Researcher: The target is an HTH domain-containing protein from Clostridium.

Target sequence: MEKIIQISHQIAYLSNMIYMLSDGILIINEADRIKGVIDILISEFEIKYETLAIYAKLELEDVQNFMDDTNSISIEKKYKLAVAVLFFHYLFERLPN

Starting minibinder: RRRRRIALARLLDRAAADAEENGESIVDAAKEAFRQLAEEDGDFDEEDEREFERMVSDLKAFEAAQEQQ

Computed backbone of the complex, before any changes:
């Protein structure tokens, strides 16, 4: 019972995050913020660009292009990247100190 | 706490590489990656195992959310 409730809350959280991003408003105004989170994931948490690409179901080149110019990839690809990046940020933020 | 961030990063990296090479789900690759890292490091305790179990739940939710795309 408790495990099922916890899974339902996590699914709802990620689903709500995806719905908010699907309206496009976060992607337009948050591209620089997503880039900043990626910088943190790489520099502080030592995640590889290749890993982000795999989780986002993108090519490595898509991620590299986004870092060079956030408008160089399609809105669909920006959405996929943002979801994966925010998921990683959530995982690292939850770690105990 | 830096150790746990590096361990998580290594887990996520290895799971991605294995999922790509073996054509398996990231969830399955993460379970095997955790087992391998636990053997290599020997420094994993019960709290690390609980944190991993929570991460598996989160990975399943993440995969489900992506499939609704």
């Amino acid at each position: 019972m408790e495990k099922i409730i916890q899974i339902s809350h996590q699914i709802a959280y990620l689903s709500n995050m995806i719905y908010m991003l699907s309206d496009g408003i976060l992607i337009i105004n948050e591209a620089d913020r997503i880039k900043g989170v990626i910088d943190i994931l790489i520099s502080e948490f030592e995640i590889k660009y290749e890993t982000l690409a795999i989780y986002a179901k993108l090519e490595l080149e898509d991620v590299q292009n986004f870092m060079d110019d956030t408008n160089s990839i399609s809105i669909e690809k920006k959405y996929k990247l943002a979801v994966a990046v925010l998921f990683f940020h959530y995982l690292f933020e939850r770690l105990p100190n | 706490r830096r150790r746990r961030r590096i361990a998580l990063a290594r887990l996520l990296d290895r799971a991605a590489a294995d999922a790509e090479e073996n054509g398996e789900s990231i969830v399955d690759a993460a379970k095997e990656a955790f087992r391998q890292l636990a053997e290599e490091d020997g420094d994993f305790d019960e709290e690390d195992e609980r944190e991993f179990e929570r991460m598996v739940s989160d990975l399943k939710a993440f995969e489900a959310a992506q499939e609704q795309q």

None of these binders has been made or tested; all structures and binding effects are predictions.

In the first round, what do L12->A, R54->H and S57->N do?

Modeller: Predicted binding is greatly reduced. Binder L12, in helix 1, nestles among target I47, Y55, F88, L91 and F92. Alanine keeps only the F88 contact and a backbone hydrogen bond to Y55. Emptying this hydrophobic pocket probably costs more than the peripheral helix 3 changes, though their effects aren't separated.

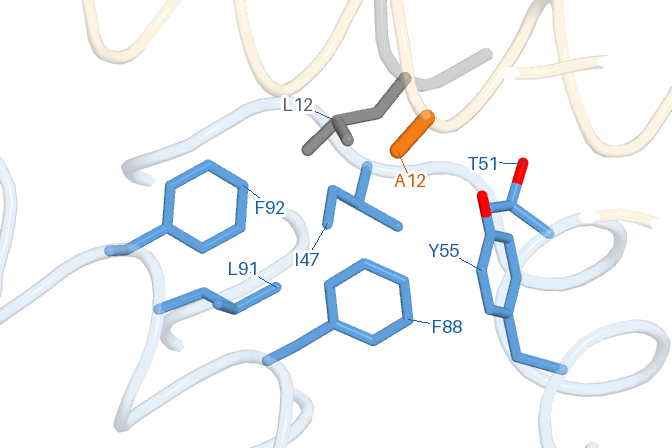
L12->A among target I47, Y55, F88, L91 and F92, with the old side chain gray, the new one orange and target residues blue. These views use one predicted model apiece and draw its polar contacts as dashes; the text goes by what most predictions agree on, which may be fewer bonds.

Researcher: What about L8->Y, L12->Y and Q66->N?

Modeller: That design is predicted to bind far worse. In helix 1, Y8 loses target L91 and F92, and Y12 loses I47. Binder N66 preserves the hydrogen bond to target Y55's backbone, so I suspect the bulky tyrosines fit poorly.

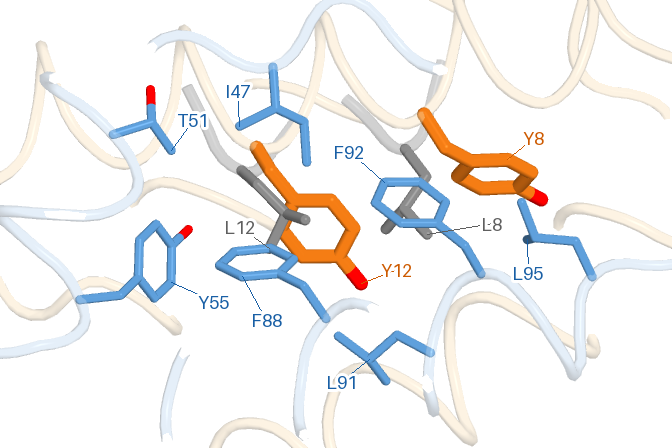
L12->Y and L8->Y near target I47, Y55, F88, L91, F92 and L95.

Researcher: And D58->L alone, in helix 3?

Modeller: It is expected to hurt. Aspartate makes a hydrogen bond to target Q10 and a salt bridge with R94. Leucine can form neither, and its added contact with target Y90 apparently doesn't compensate.

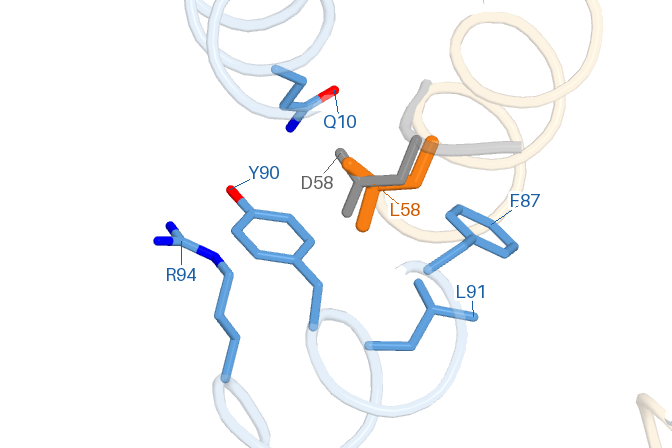
D58->L beside target Q10, F87, Y90, L91 and R94.

Researcher: How does I26->L, in helix 2, fare?

Modeller: Predicted binding is improved, making this the current lead in place of the starting design. Both side chains rest against target Y55, so the contacts don't explain the gain. Leucine may suit the helix better, since it branches farther from the backbone.

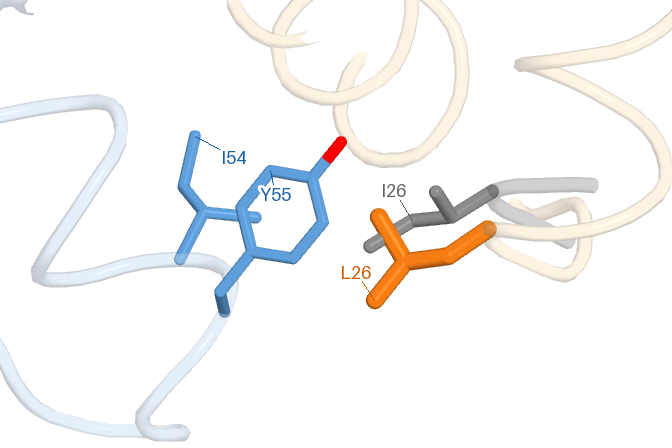
I26->L beside target I54 and Y55.

Researcher: What happens on adding D13->N, D58->L and Q66->L?

Modeller: The combination is predicted to bind better, and all three join L26 in the current lead. Binder N13 keeps the hydrogen bond to target T51 and adds others to the backbone of E46 and K48; its amide can donate where aspartate cannot. Binder L66 trades a hydrogen bond for packing against target A56, K57, K80 and V83.

Position 58 again gives up its salt bridge to target R94, but binder E51 now supplies one. Since D58->L hurts alone, its companions may carry the gain.

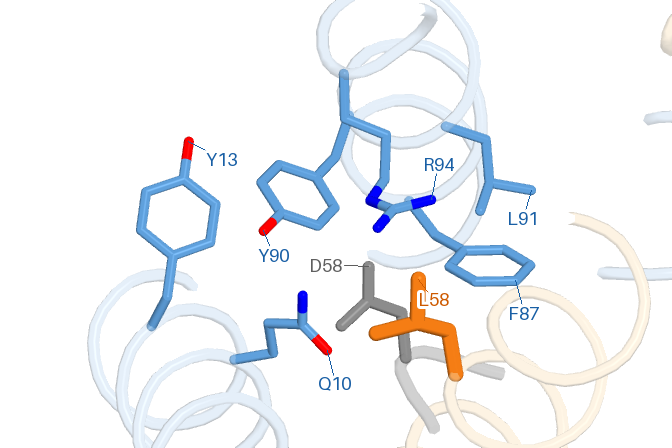
D58->L among target Q10, Y13, F87, Y90, L91 and R94.

Researcher: What does L12->I do to that design?

Modeller: It is expected to reduce affinity sharply. Isoleucine no longer reaches target L91, binder N13 loses its packing against target I47 and K48, and binder E51's salt bridge disappears. The pocket seems to select for shape as well as hydrophobicity.

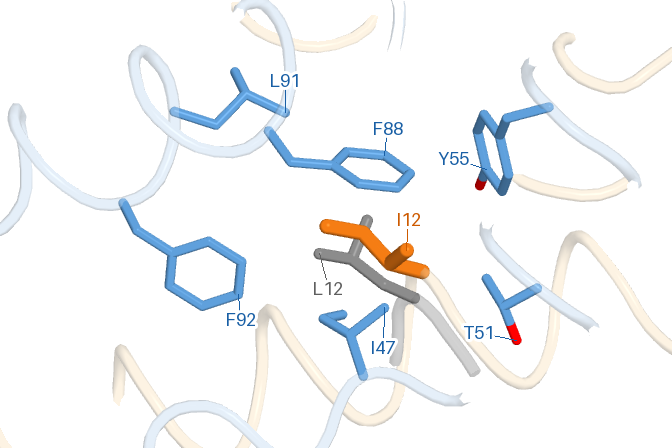
L12->I among target I47, Y55, F88, L91 and F92.

Researcher: And L12->I together with R5->Q and R35->D?

Modeller: This is inferior to the current lead by the score. Binder I12 again misses target L91, Q5 exchanges target F92 for L95, and position 35 makes no lasting contact. The penalty is smaller than for L12->I alone, perhaps because binder E47 and E51 now lean on target P96.

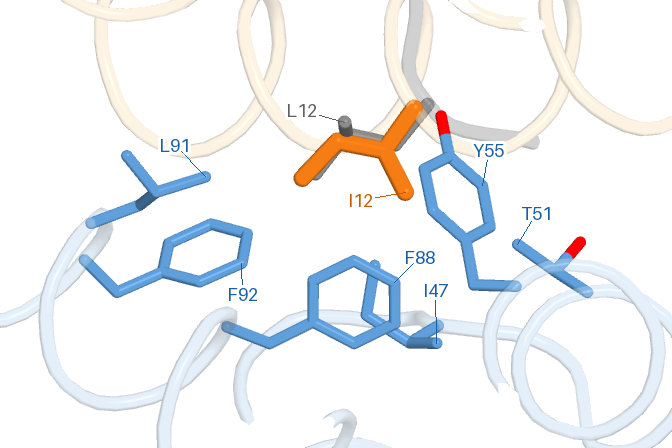
L12->I with target I47, T51, Y55, F88, L91 and F92.

Researcher: How about M55->L, F62->S and L66->M, all in helix 3?

Modeller: Predicted binding falls steeply. Binder F62 spreads its ring across target Y55, V83, A84 and F87, whereas serine reaches only F87. Binder M66 lets go of target A56, K57 and K80, while position 55 still meets target L91. Lost packing at 62 and 66 is the likely cause.

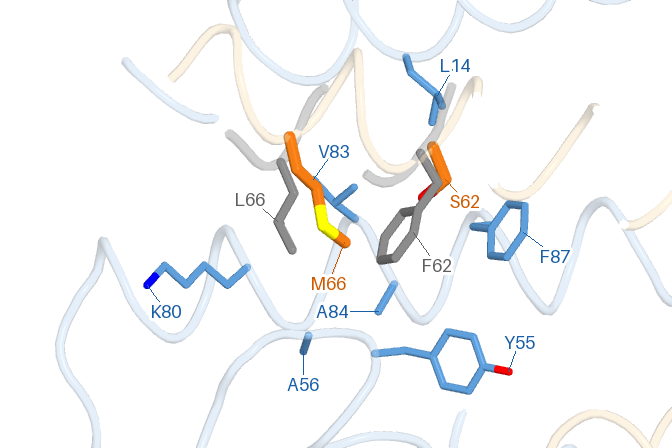
L66->M and F62->S near target Y55, A56, K80, V83, A84 and F87.

Researcher: What comes of R1->F, L26->V and E47->A?

Modeller: Together they are expected to hurt badly. The binder's first residue loses target N97, and position 47 loses a glancing contact with target P96. Binder V26 still touches target Y55, although it branches near the backbone like the earlier isoleucine. The contacts single out no culprit.

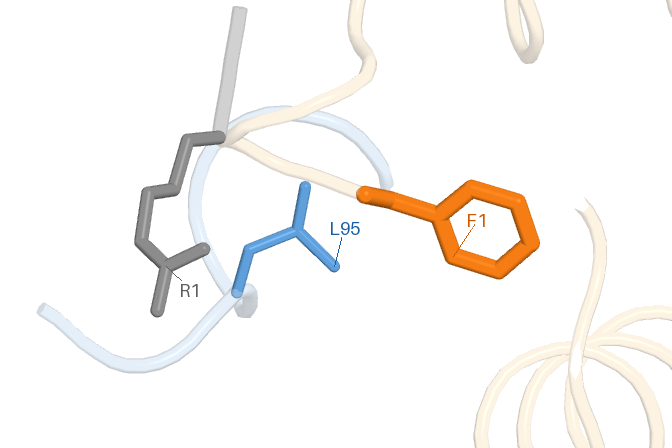
R1->F near target L95, with the old binder laid onto the new pose.

Researcher: And L12->D, R54->Y and L58->M?

Modeller: The variant is far inferior by the score. It has no reliable placement on the target, so its contacts can't be read. Putting a charged aspartate into the hydrophobic pocket that binder L12 fills is a plausible cause.

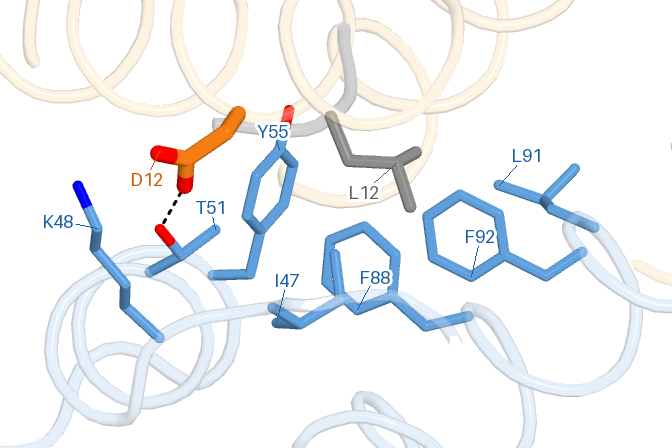
L12->D with target I47, K48, Y55, F88, L91 and F92.

Researcher: What about E20->D, S57->D and F62->H?

Modeller: Predicted binding is much reduced. Binder H62 hydrogen-bonds to target Y55's backbone but stops packing against that residue, and its polar ring may suit this nonpolar patch poorly. Binder D20 still touches target I54, and D57 settles against target I7; either could also contribute.

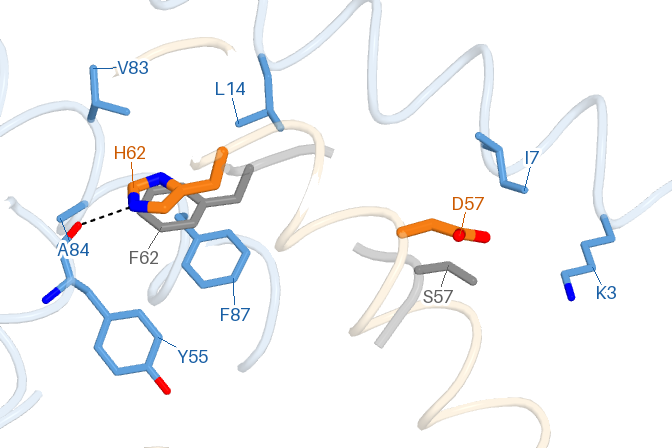
F62->H and S57->D near target I7, Y55, V83, A84 and F87.

Researcher: What does E20->V, in helix 1, do by itself?

Modeller: It is predicted to bind far worse. Valine still meets target I54, but the binder shifts, separating its L58 from target R94 and its L66 from target K57. The local contact doesn't explain this; valine's weak preference for helices might.

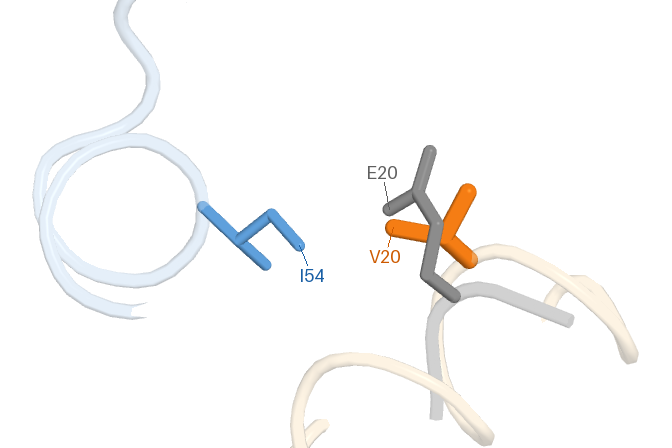
E20->V beside target I54.

Researcher: How do R5->V, L12->Q and L66->H fare?

Modeller: They are expected to reduce affinity greatly, and the binder's position becomes uncertain. Both leucines make extensive packing contacts in the current lead, so polar replacements could plausibly loosen helices 1 and 3 together.

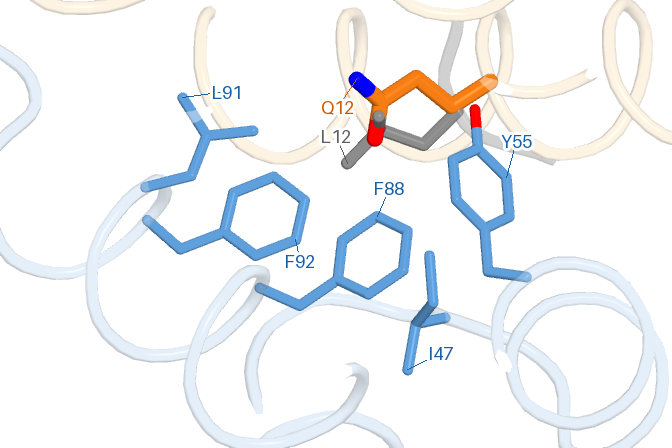
L12->Q with target I47, Y55, F88, L91 and F92.

Researcher: And A9->M, N13->Y and A65->E?

Modeller: By the score this is far inferior, with no dependable bound arrangement. In the current lead, A9 lies against target F92 and N13 bonds to the target's loop backbone. Larger residues may crowd those sites, though I can't exclude the new charge at 65, near target I18.

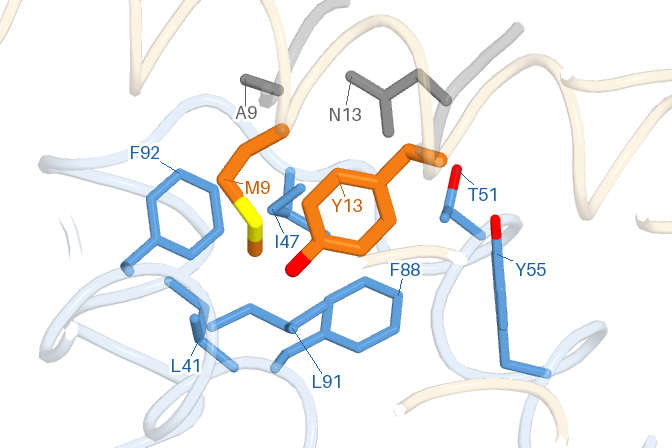
N13->Y and A9->M near target I47, T51 and F92, with the variant laid onto the earlier design's pose.

Researcher: What follows from R1->W, R5->Y and A16->T?

Modeller: Predicted binding drops a long way, and the complex is too uncertain to interpret. Binder A16 normally tucks against target T51, I54 and Y55, where threonine may not fit. The aromatic replacements could also disturb the arginines' sites at target N97, F45 and F92.

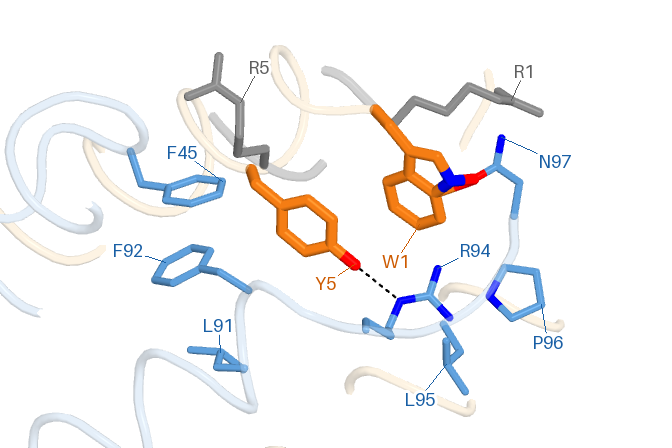
R5->Y and R1->W near target F45, F92, L95, P96 and N97.

Researcher: And R5->Q alone?

Modeller: Predicted binding is essentially unchanged, so the current lead stays. Glutamine keeps target F45 and swaps F92 for L95, suggesting that arginine's charge is dispensable here.

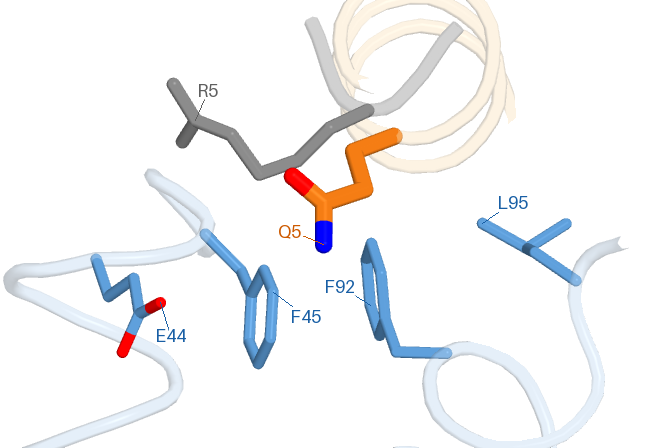
R5->Q beside target E44, F45, F92 and L95.

Researcher: Which design is best overall?

Modeller: The one carrying D13->N, I26->L, D58->L and Q66->L. It is predicted to bind better than the start, with a confidently modelled interface.

Its sequence: RRRRRIALARLLNRAAADAEENGESLVDAAKEAFRQLAEEDGDFDEEDEREFERMVSLLKAFEAALEQQ

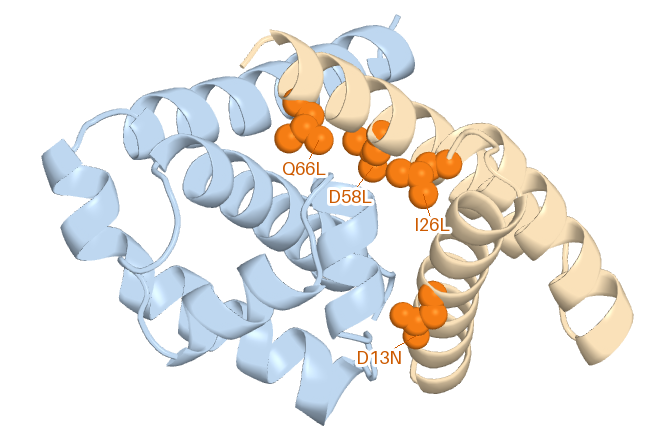
The whole final complex, with the target pale blue, the binder pale orange and side chains that differ from the start as orange spheres.

Researcher: What does this target want from a binder?

Modeller: The predictions favor closely fitted hydrophobic packing around target Y55, F87, F88, L91 and F92. Leucine at binder position 12 is central: every design replacing it fares worse, even with isoleucine. Single changes also favor leucine over isoleucine at 26 and glutamate over valine at 20, while position 5 accepts arginine or glutamine.

Combined changes suggest, less firmly, leucine at 8 and 66, phenylalanine at 62, small residues at 9 and 16, and asparagine at 13 to bond with the target's loop backbone. Leucine at 58 is favored only in company, in a design where binder E51 pairs with target R94.

The predictions argue against shrinking, enlarging or adding polarity at position 12, putting polar residues at 62, and probably leaving target R94 without an acidic partner.